# Nanobody substitutions against an oyster NTR domain-containing protein

Target, an NTR domain-containing protein from Ostreidae (possibly one domain of it): MKTTQAYLFLTLVALALSCSPIPKIDQQDYCYADYAFEAEVKASKGLVDNRYFEYEIYVHTVYKGDVKEKLATDTIFGEGPSNSCGPDVLDEGETYLIYAKETDGKIKLTTYRKISYVSDDDIVRMTTNYDCSCEVKFNYDKIFRPEGSFPDLPAASENECNVPEKWCSRNSYCKRNDEGQCTWGELGDCY

Starting nanobody (VHH): EVQLVESGGGLVQPGRSLTLSCAASGFTISRLWGGWYRQAPGKQRELVAAIFLSLTNYADSVKGRFTISRDNAKNSIYLQMNSLRPEDTALYYCAISTVVRGVYEVLESGIYWGQGTQVTVSS

Folding the sequences together gives this model.
Amino acid sequence: MKTTQAYLFLTLVALALSCSPIPKIDQQDYCYADYAFEAEVKASKGLVDNRYFEYEIYVHTVYKGDVKEKLATDTIFGEGPSNSCGPDVLDEGETYLIYAKETDGKIKLTTYRKISYVSDDDIVRMTTNYDCSCEVKFNYDKIFRPEGSFPDLPAASENECNVPEKWCSRNSYCKRNDEGQCTWGELGDCY
Amino acid sequence: EVQLVESGGGLVQPGRSLTLSCAASGFTISRLWGGWYRQAPGKQRELVAAIFLSLTNYADSVKGRFTISRDNAKNSIYLQMNSLRPEDTALYYCAISTVVRGVYEVLESGIYWGQGTQVTVSS
Repeated sequence: MKTTQAYLFLTLVALALSCSPIPKIDQQDYCYADYAFEAEVKASKGLVDNRYFEYEIYVHTVYKGDVKEKLATDTIFGEGPSNSCGPDVLDEGETYLIYAKETDGKIKLTTYRKISYVSDDDIVRMTTNYDCSCEVKFNYDKIFRPEGSFPDLPAASENECNVPEKWCSRNSYCKRNDEGQCTWGELGDCY
Repeated sequence: EVQLVESGGGLVQPGRSLTLSCAASGFTISRLWGGWYRQAPGKQRELVAAIFLSLTNYADSVKGRFTISRDNAKNSIYLQMNSLRPEDTALYYCAISTVVRGVYEVLESGIYWGQGTQVTVSS
């Protein structure tokens, strides 16, 4: 990928951060979110403000944040059909693992996965390994331009993990050890 | 409606064993935090053992003697208590939490409690 194409690609990705296929690990989605919880979708309440889908939910399990205390009228919002990155479609009667962020007094989902696709290892990683005081560092230039000659990342600080050349988004994490250093780890199989 | 039904307490001689059971209804506990607490007279309630998925945690005073387990088909957790000592005498409580922070951290706001079962170890 030429330097000009890389800049255009990175610009387009930056403009569409919420839906971009930029490489990441699941920990980054968790740490970005204000809330992580499991909820059953009780009703799809349709489009609001010509932009958002509104869902009535019942929260079963809370992993991060005080979502039960923050929900107004037991509802969350997702992107609607006019979003160029695609809508957030949740099925009534289904249970999801939901990551969400508070924006302008609304709880808006950022990531969701049907509970049938959530493994025990996913939950163990989320609850015991995802250390949000640790920053995950990718070398995007090397990833998007493998034929190029790009410098390695600087040595990781105590608060960072440099992503190894081979990684798996789902089973990888960055966690502070007993000596205070953020260290790269893996738990479970790659899916 | 959530219910926790404990059983298996009783009077036993030192060195003997008991198994405590806690059957849950009203929710599925297979991916929840489960634990046993105990409270001796005049003492604060203390965590004895916890289980969360494949992870377990024990109080130092019971390590090697007590084992927590979960049976997902029966929606139940158990505490196997071996080599019982007089200082294990307490009211034992089952606890299940829907606010899950792994095996080591429990937020009281999410805990559902059983009524407790008495364990008395006396010669």

The site on the target combines a strand, His60 to Lys64, with a largely helical stretch, Ile115 to Thr128. The binder's CDR3 follows the strand through backbone hydrogen bonds, while Phe52 and Leu53 of CDR2 rest against the helix. In CDR1, Arg31 pairs with target Glu38 and Leu32 touches target Thr61.

All structures and binding effects here are computed, not measured. Numbering is sequential along each chain and follows no antibody scheme. Each round alters the best binder so far, called the reference.

## Round 1

What do Arg31 to His, Leu53 to Trp and Leu55 to Trp together do to predicted affinity?

Prediction: They reduce it sharply, and the variant has no reliable placement on the target. In the reference, Arg31 forms a salt bridge with target Glu38, Leu53 lies against target Asp120, Ile123 and Val124, and Leu55 grazes the helix. Lost charge or crowding by the tryptophans could be responsible.

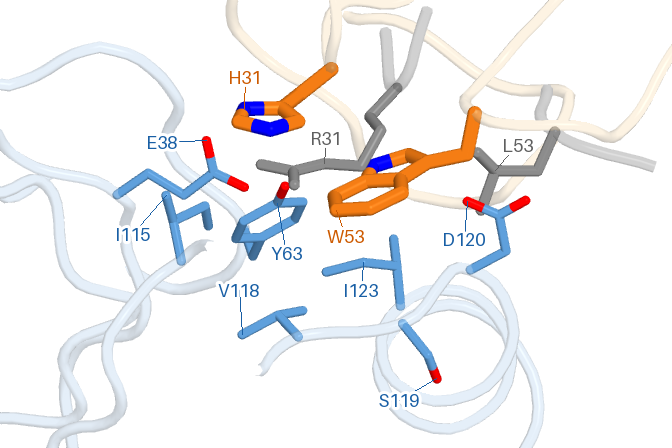
Leu53 to Trp and Arg31 to His, with old side chains gray, new ones orange and target residues, including Glu38, Asp120 and Ile123, blue. In every panel, a dashed line is a polar contact in that particular model; the text goes by what most predictions agree on, which may be fewer bonds.

## Round 2

Should Val99 to Arg be considered a downgrade from the reference?

Prediction: No, it is essentially a lateral move, and it is not kept. Val99 in CDR3 only brushes target Val62, whereas arginine reaches target Asp66 to form a salt bridge. The cost of desolvating and ordering a long, charged side chain may cancel that attraction.

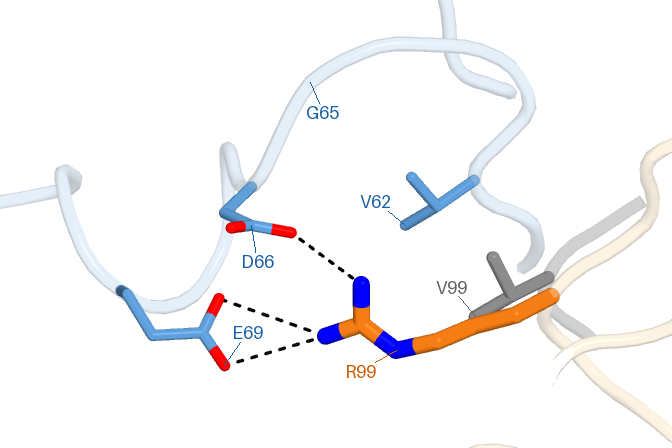
Val99 to Arg beside target Val62, Asp66 and Glu69.

## Round 3

Where does Leu53 to Asp belong: stronger binder, weaker binder or no change?

Prediction: A much weaker binder in the model, with no dependable docking position. Leucine covers target Ile123 and Val124 and adjoins Asp120. Aspartate probably fails to cover that nonpolar patch while also bringing one negative charge close to another.

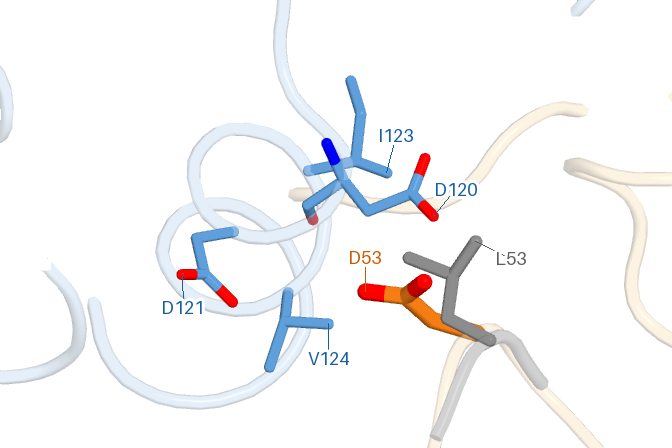
Leu53 to Asp, overlaid on the reference pose, near target Asp120, Ile123 and Val124.

## Round 4

Would Arg31 to Asn, Leu55 to Phe and Gly102 to Met hurt how this binder sticks?

Prediction: Yes, they are expected to hurt badly, leaving the binding position uncertain. Neutral asparagine cannot reproduce the salt bridge to target Glu38. The other two substitutions add bulk where the binder only skims the target helix. Their separate effects cannot be told apart here.

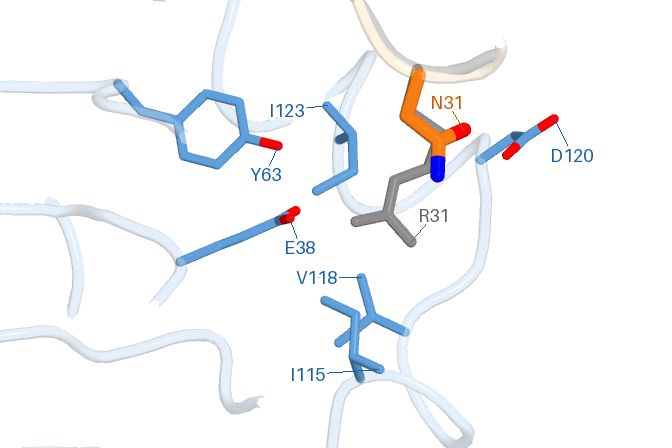
Arg31 to Asn, overlaid on the reference pose, near target Glu38, Tyr63 and Asp120.

## Round 5

How does computed affinity respond to Leu32 to Ile, Leu53 to Asp and Arg101 to Phe?

Prediction: It falls steeply, and no convincing complex emerges. In the reference, Leu32 meets target Thr61 and Arg101 hydrogen-bonds to the backbone of target Tyr63. Leu53 to Asp was enough for a large loss in round 3, so this says little about its companions.

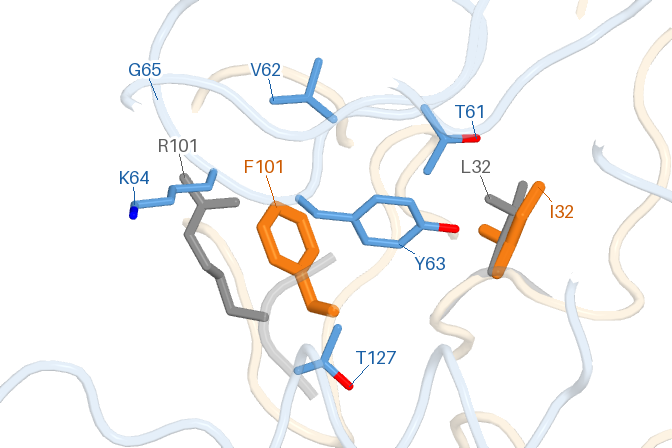
Arg101 to Phe and Leu32 to Ile, overlaid on the reference pose, near target Thr61 and Tyr63.

## Round 6

Is the variant with Val100 to Tyr, Arg101 to Asp and Gly102 to Ser a downgrade?

Prediction: Yes, a severe one, and it cannot be placed with confidence. Val100 normally shares a backbone hydrogen bond with target Val62 and leans on target Tyr63, whose backbone Arg101 holds. A large ring, a reversed charge and the loss of glycine's flexibility may together disrupt this pairing.

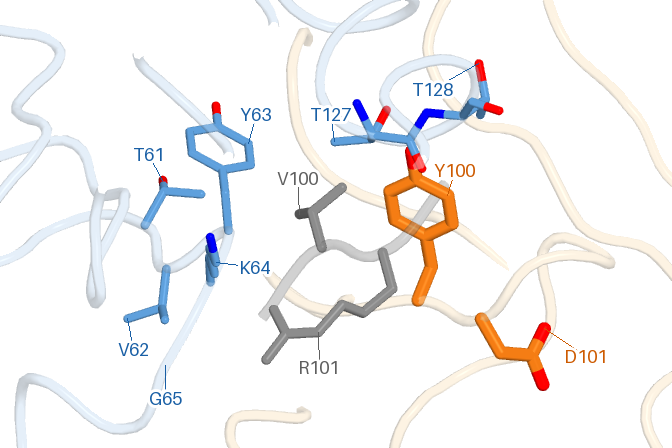
Val100 to Tyr and Arg101 to Asp, overlaid on the reference pose, along target Thr61 to Gly65.

## Round 7

Do Arg31 to Ser, Leu32 to Phe and Arg101 to Leu give a stronger binder, a weaker one or no change?

Prediction: A far weaker modelled binder, with no trustworthy pose. Both arginines, which engaged target Glu38 and the Tyr63 backbone, are gone, and a ring replaces the leucine beside target Thr61. Lost polar contacts are a plausible cause, as is crowding.

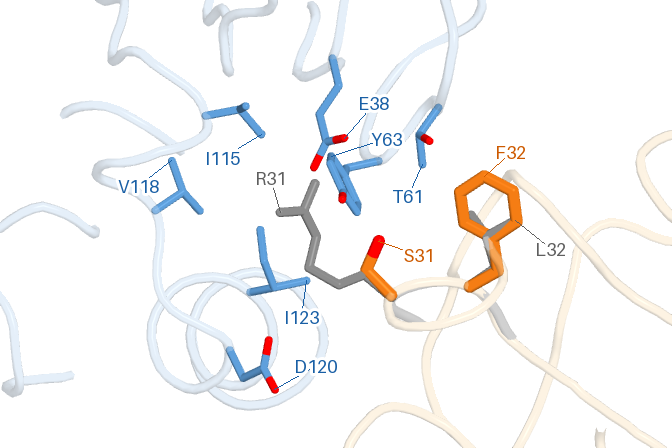
Arg31 to Ser and Leu32 to Phe, overlaid on the reference pose, near target Glu38, Thr61 and Tyr63.

## Round 8

Would Val99 to Leu harm binding?

Prediction: Yes, it is predicted to do harm. Leucine makes fuller contact with target Val62 than valine does, but CDR2 changes too: Leu55 takes over from Leu53 against target Val124. The longer side chain may shift the whole binder, so better local packing need not improve the interface.

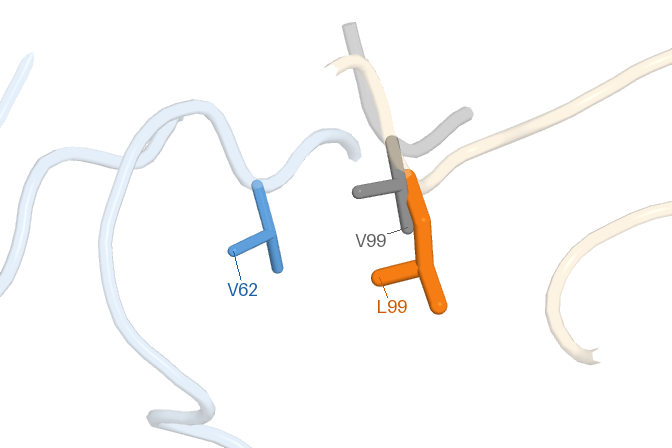
Val99 to Leu beside target Val62.

## Round 9

What does Arg31 to Asn alone do to predicted affinity?

Prediction: It lowers it greatly, and the binder's placement becomes unreliable. Asparagine is shorter than arginine and has no charge to pair with target Glu38. This isolates one substitution from round 4 and suggests that position 31 needs reach, positive charge or both.

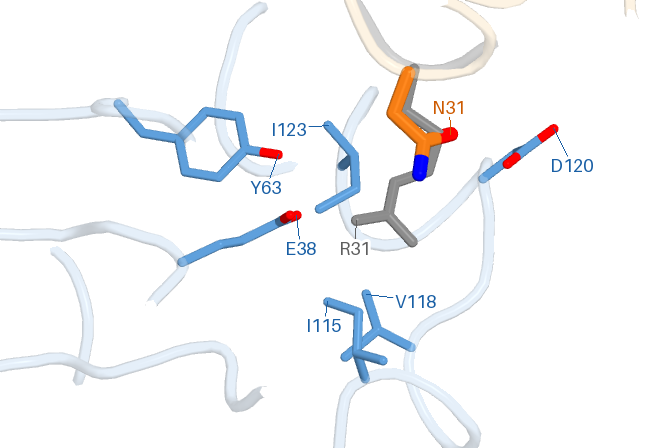
Arg31 to Asn, overlaid on the reference pose, near target Glu38, Val118 and Asp120.

## Round 10

Do Ser54 to Gly, Val100 to Ile and Leu107 to Pro amount to a downgrade?

Prediction: No, an upgrade, and all three enter the reference. Ile100 keeps valine's backbone bond to target Val62 and its contact with Tyr63. It also reaches target Thr61, which binder Leu32 releases. Positions 54 and 107 make no lasting target contact before or after, though glycine and proline could alter loop shape. No single substitution can take the credit.

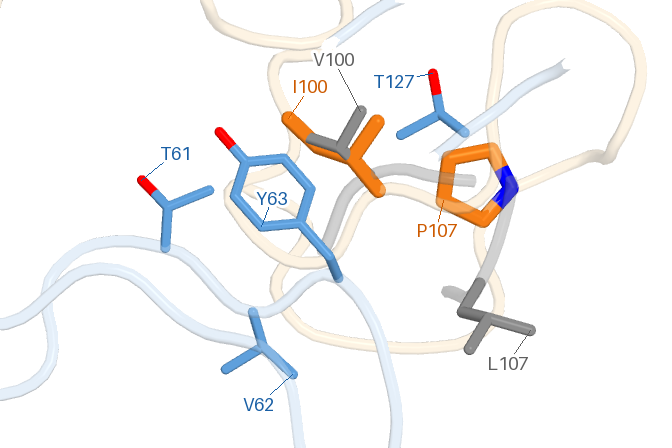
Val100 to Ile and Leu107 to Pro, with target Thr61, Val62 and Tyr63.

## Round 11

On this new reference, how should Val99 to Arg be classed: stronger, weaker or unchanged?

Prediction: Far weaker in the computation, with no settled pose. Val99 now sits against target Val62, which it only brushed in round 2. Replacing it may therefore cost more than it did then.

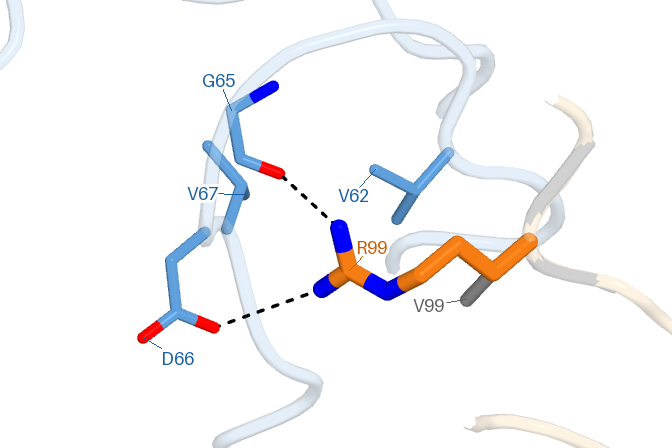
Val99 to Arg near target Val62, Gly65 and Asp66.

## Round 12

Would Ser30 to Arg loosen the binder's hold?

Prediction: No, it is expected to help, and it is carried forward. Ser30 in CDR1 has no steady partner, while arginine forms a salt bridge with target Asp120. It seems to add an attraction without sacrificing an existing contact at that position.

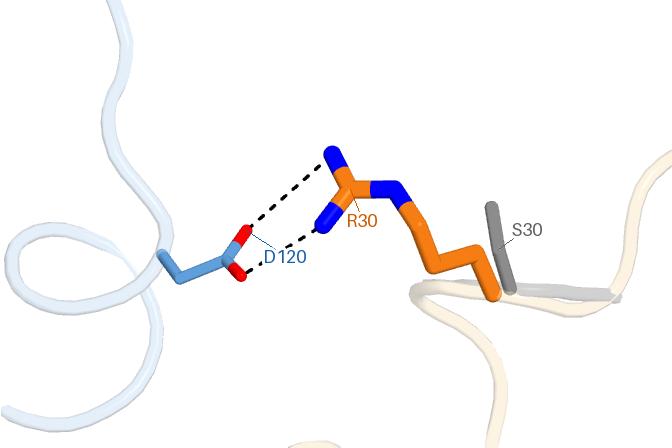
Ser30 to Arg beside target Asp120.

## Round 13

What happens to modelled affinity with Arg31 to Leu, Thr98 to Met and Gly102 to Asn?

Prediction: It drops heavily. In the current reference, Arg31 bonds to the backbone of target Val118 and pairs with Asp120. Leucine instead lies against target Glu38 and Ile115. Met98 keeps the backbone bond to target Val62 and adds contact with His60 and Lys68, while Asn102 only skims the helix.

Elsewhere, binder Tyr104 gains target Thr128, but Arg30, Phe52 and Leu53 lose target Asp120, Thr127 and Val124, respectively. The new packing apparently cannot make up for the disrupted helix contacts.

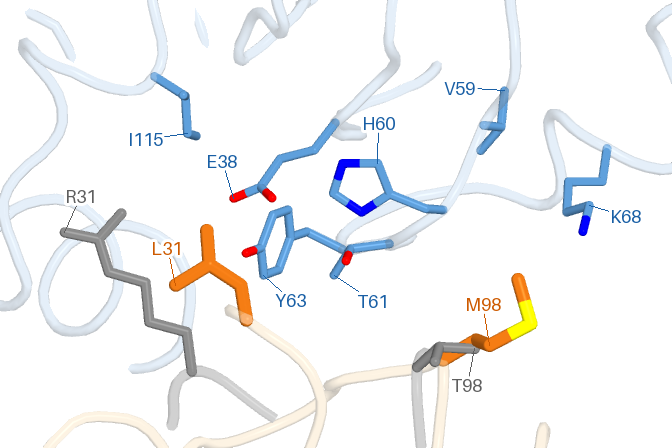
Arg31 to Leu and Thr98 to Met, with target Glu38, His60, Lys68 and Ile115.

## Round 14

With Arg30 in place, is Val99 to Arg a step down from the reference?

Prediction: Yes, a step down. Arginine trades valine's nonpolar contact with target Val62 for salt bridges to target Asp66 and Glu69. Water competes for such charges, which may explain why this substitution has brought no gain on any of these backgrounds.

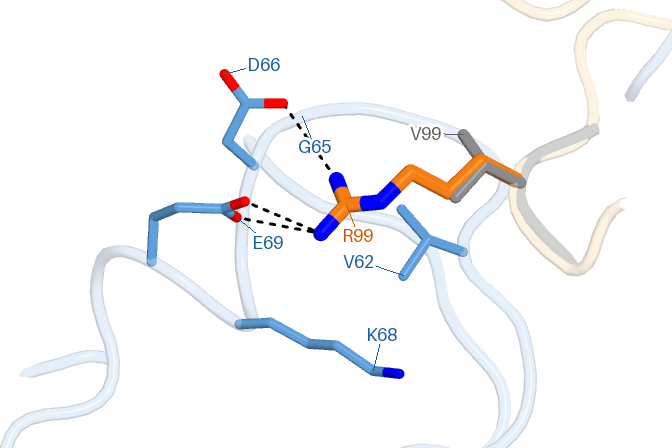
Val99 to Arg with target Val62, Asp66 and Glu69.

## Round 15

Which category fits Arg30 to Ser, Gly34 to Leu and Ile100 to Val: stronger, weaker or no change?

Prediction: Weaker computed binding. Ser30 gives up the salt bridge to target Asp120, and Val100 no longer reaches target Thr61. Position 34 has no regular target contact either way. Undoing round 12 probably contributes, though the three effects are mixed.

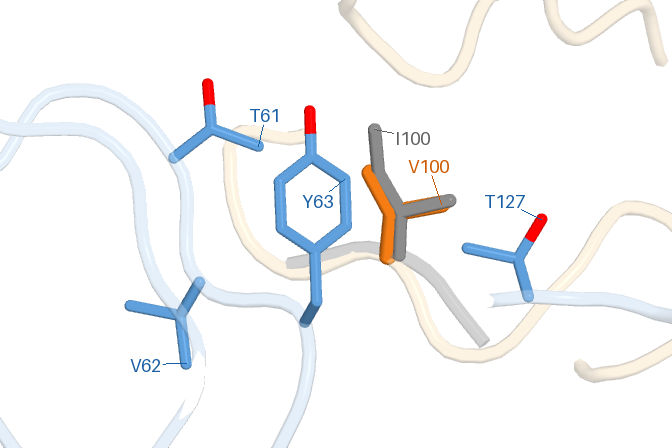
Ile100 to Val beside target Thr61, Val62 and Tyr63.

## Round 16

Would Ile100 to Val by itself hurt binding?

Prediction: No real effect is expected, and the reference keeps isoleucine. Valine loses target Thr61 but retains the Val62 backbone bond and the Tyr63 contact. The loss in round 15 thus probably comes from position 30 or 34, and the gain in round 10 may owe something to Gly54 or Pro107.

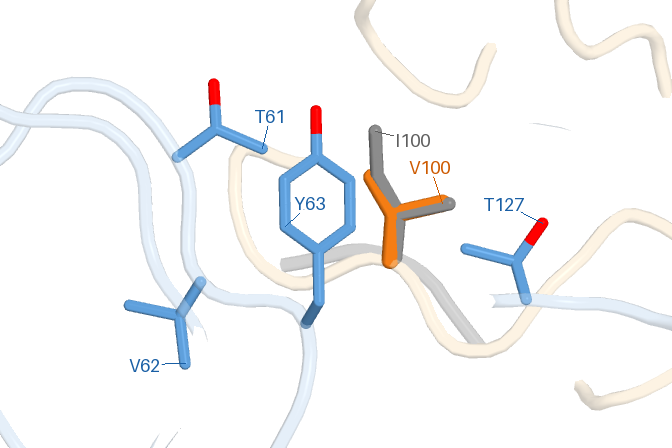
Ile100 to Val with target Thr61, Val62, Tyr63 and Thr127.

## Round 17

What does Gly102 to Tyr do to predicted affinity?

Prediction: It reduces it by a wide margin. Both residues merely graze target Thr127, so the contacts do not explain the result. Glycine may permit a CDR3 backbone shape that tyrosine resists.

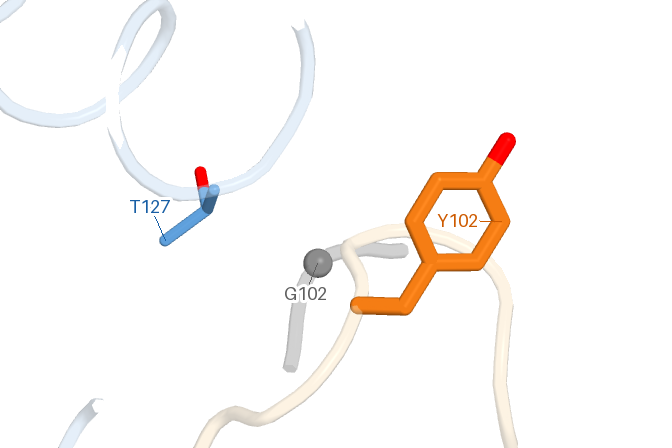
Gly102 to Tyr near target Thr127.

## What the target asks of a binder

The best design is the reference from round 12: EVQLVESGGGLVQPGRSLTLSCAASGFTIRRLWGGWYRQAPGKQRELVAAIFLGLTNYADSVKGRFTISRDNAKNSIYLQMNSLRPEDTALYYCAISTVIRGVYEVPESGIYWGQGTQVTVSS

It carries Ser30 to Arg, Ser54 to Gly, Val100 to Ile and Leu107 to Pro. It is predicted to be far better than the starting nanobody, with moderate confidence in its interface.

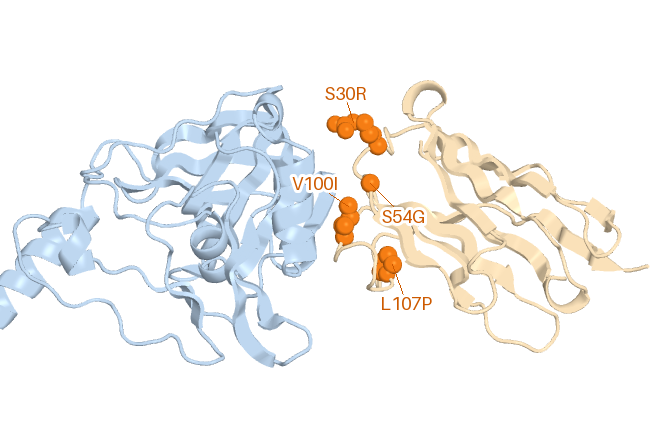
The final complex, with the target pale blue, the binder pale orange and side chains that differ from the start as orange spheres.

On the helical side, the predictions favor arginines at binder positions 30 and 31, both paired with target Asp120. Beside them, nonpolar Phe52, Leu53 and Leu55 cover target Ile123, Val124 and Thr127, although only Leu53 of these three is tested alone.

Along the strand, they favor hydrogen bonds from binder Thr98, Ile100 and Arg101 to the backbone of target Val62 and Tyr63. Compact, branched side chains suit this stretch: valine at 99, and valine or isoleucine at 100. Gly54 and Pro107 are worth retaining, though their individual roles are unresolved.

The predictions argue against removing the positive charge at binder position 31, placing an acid at 53, lengthening 99 to leucine or arginine, and replacing Gly102 with a bulky residue.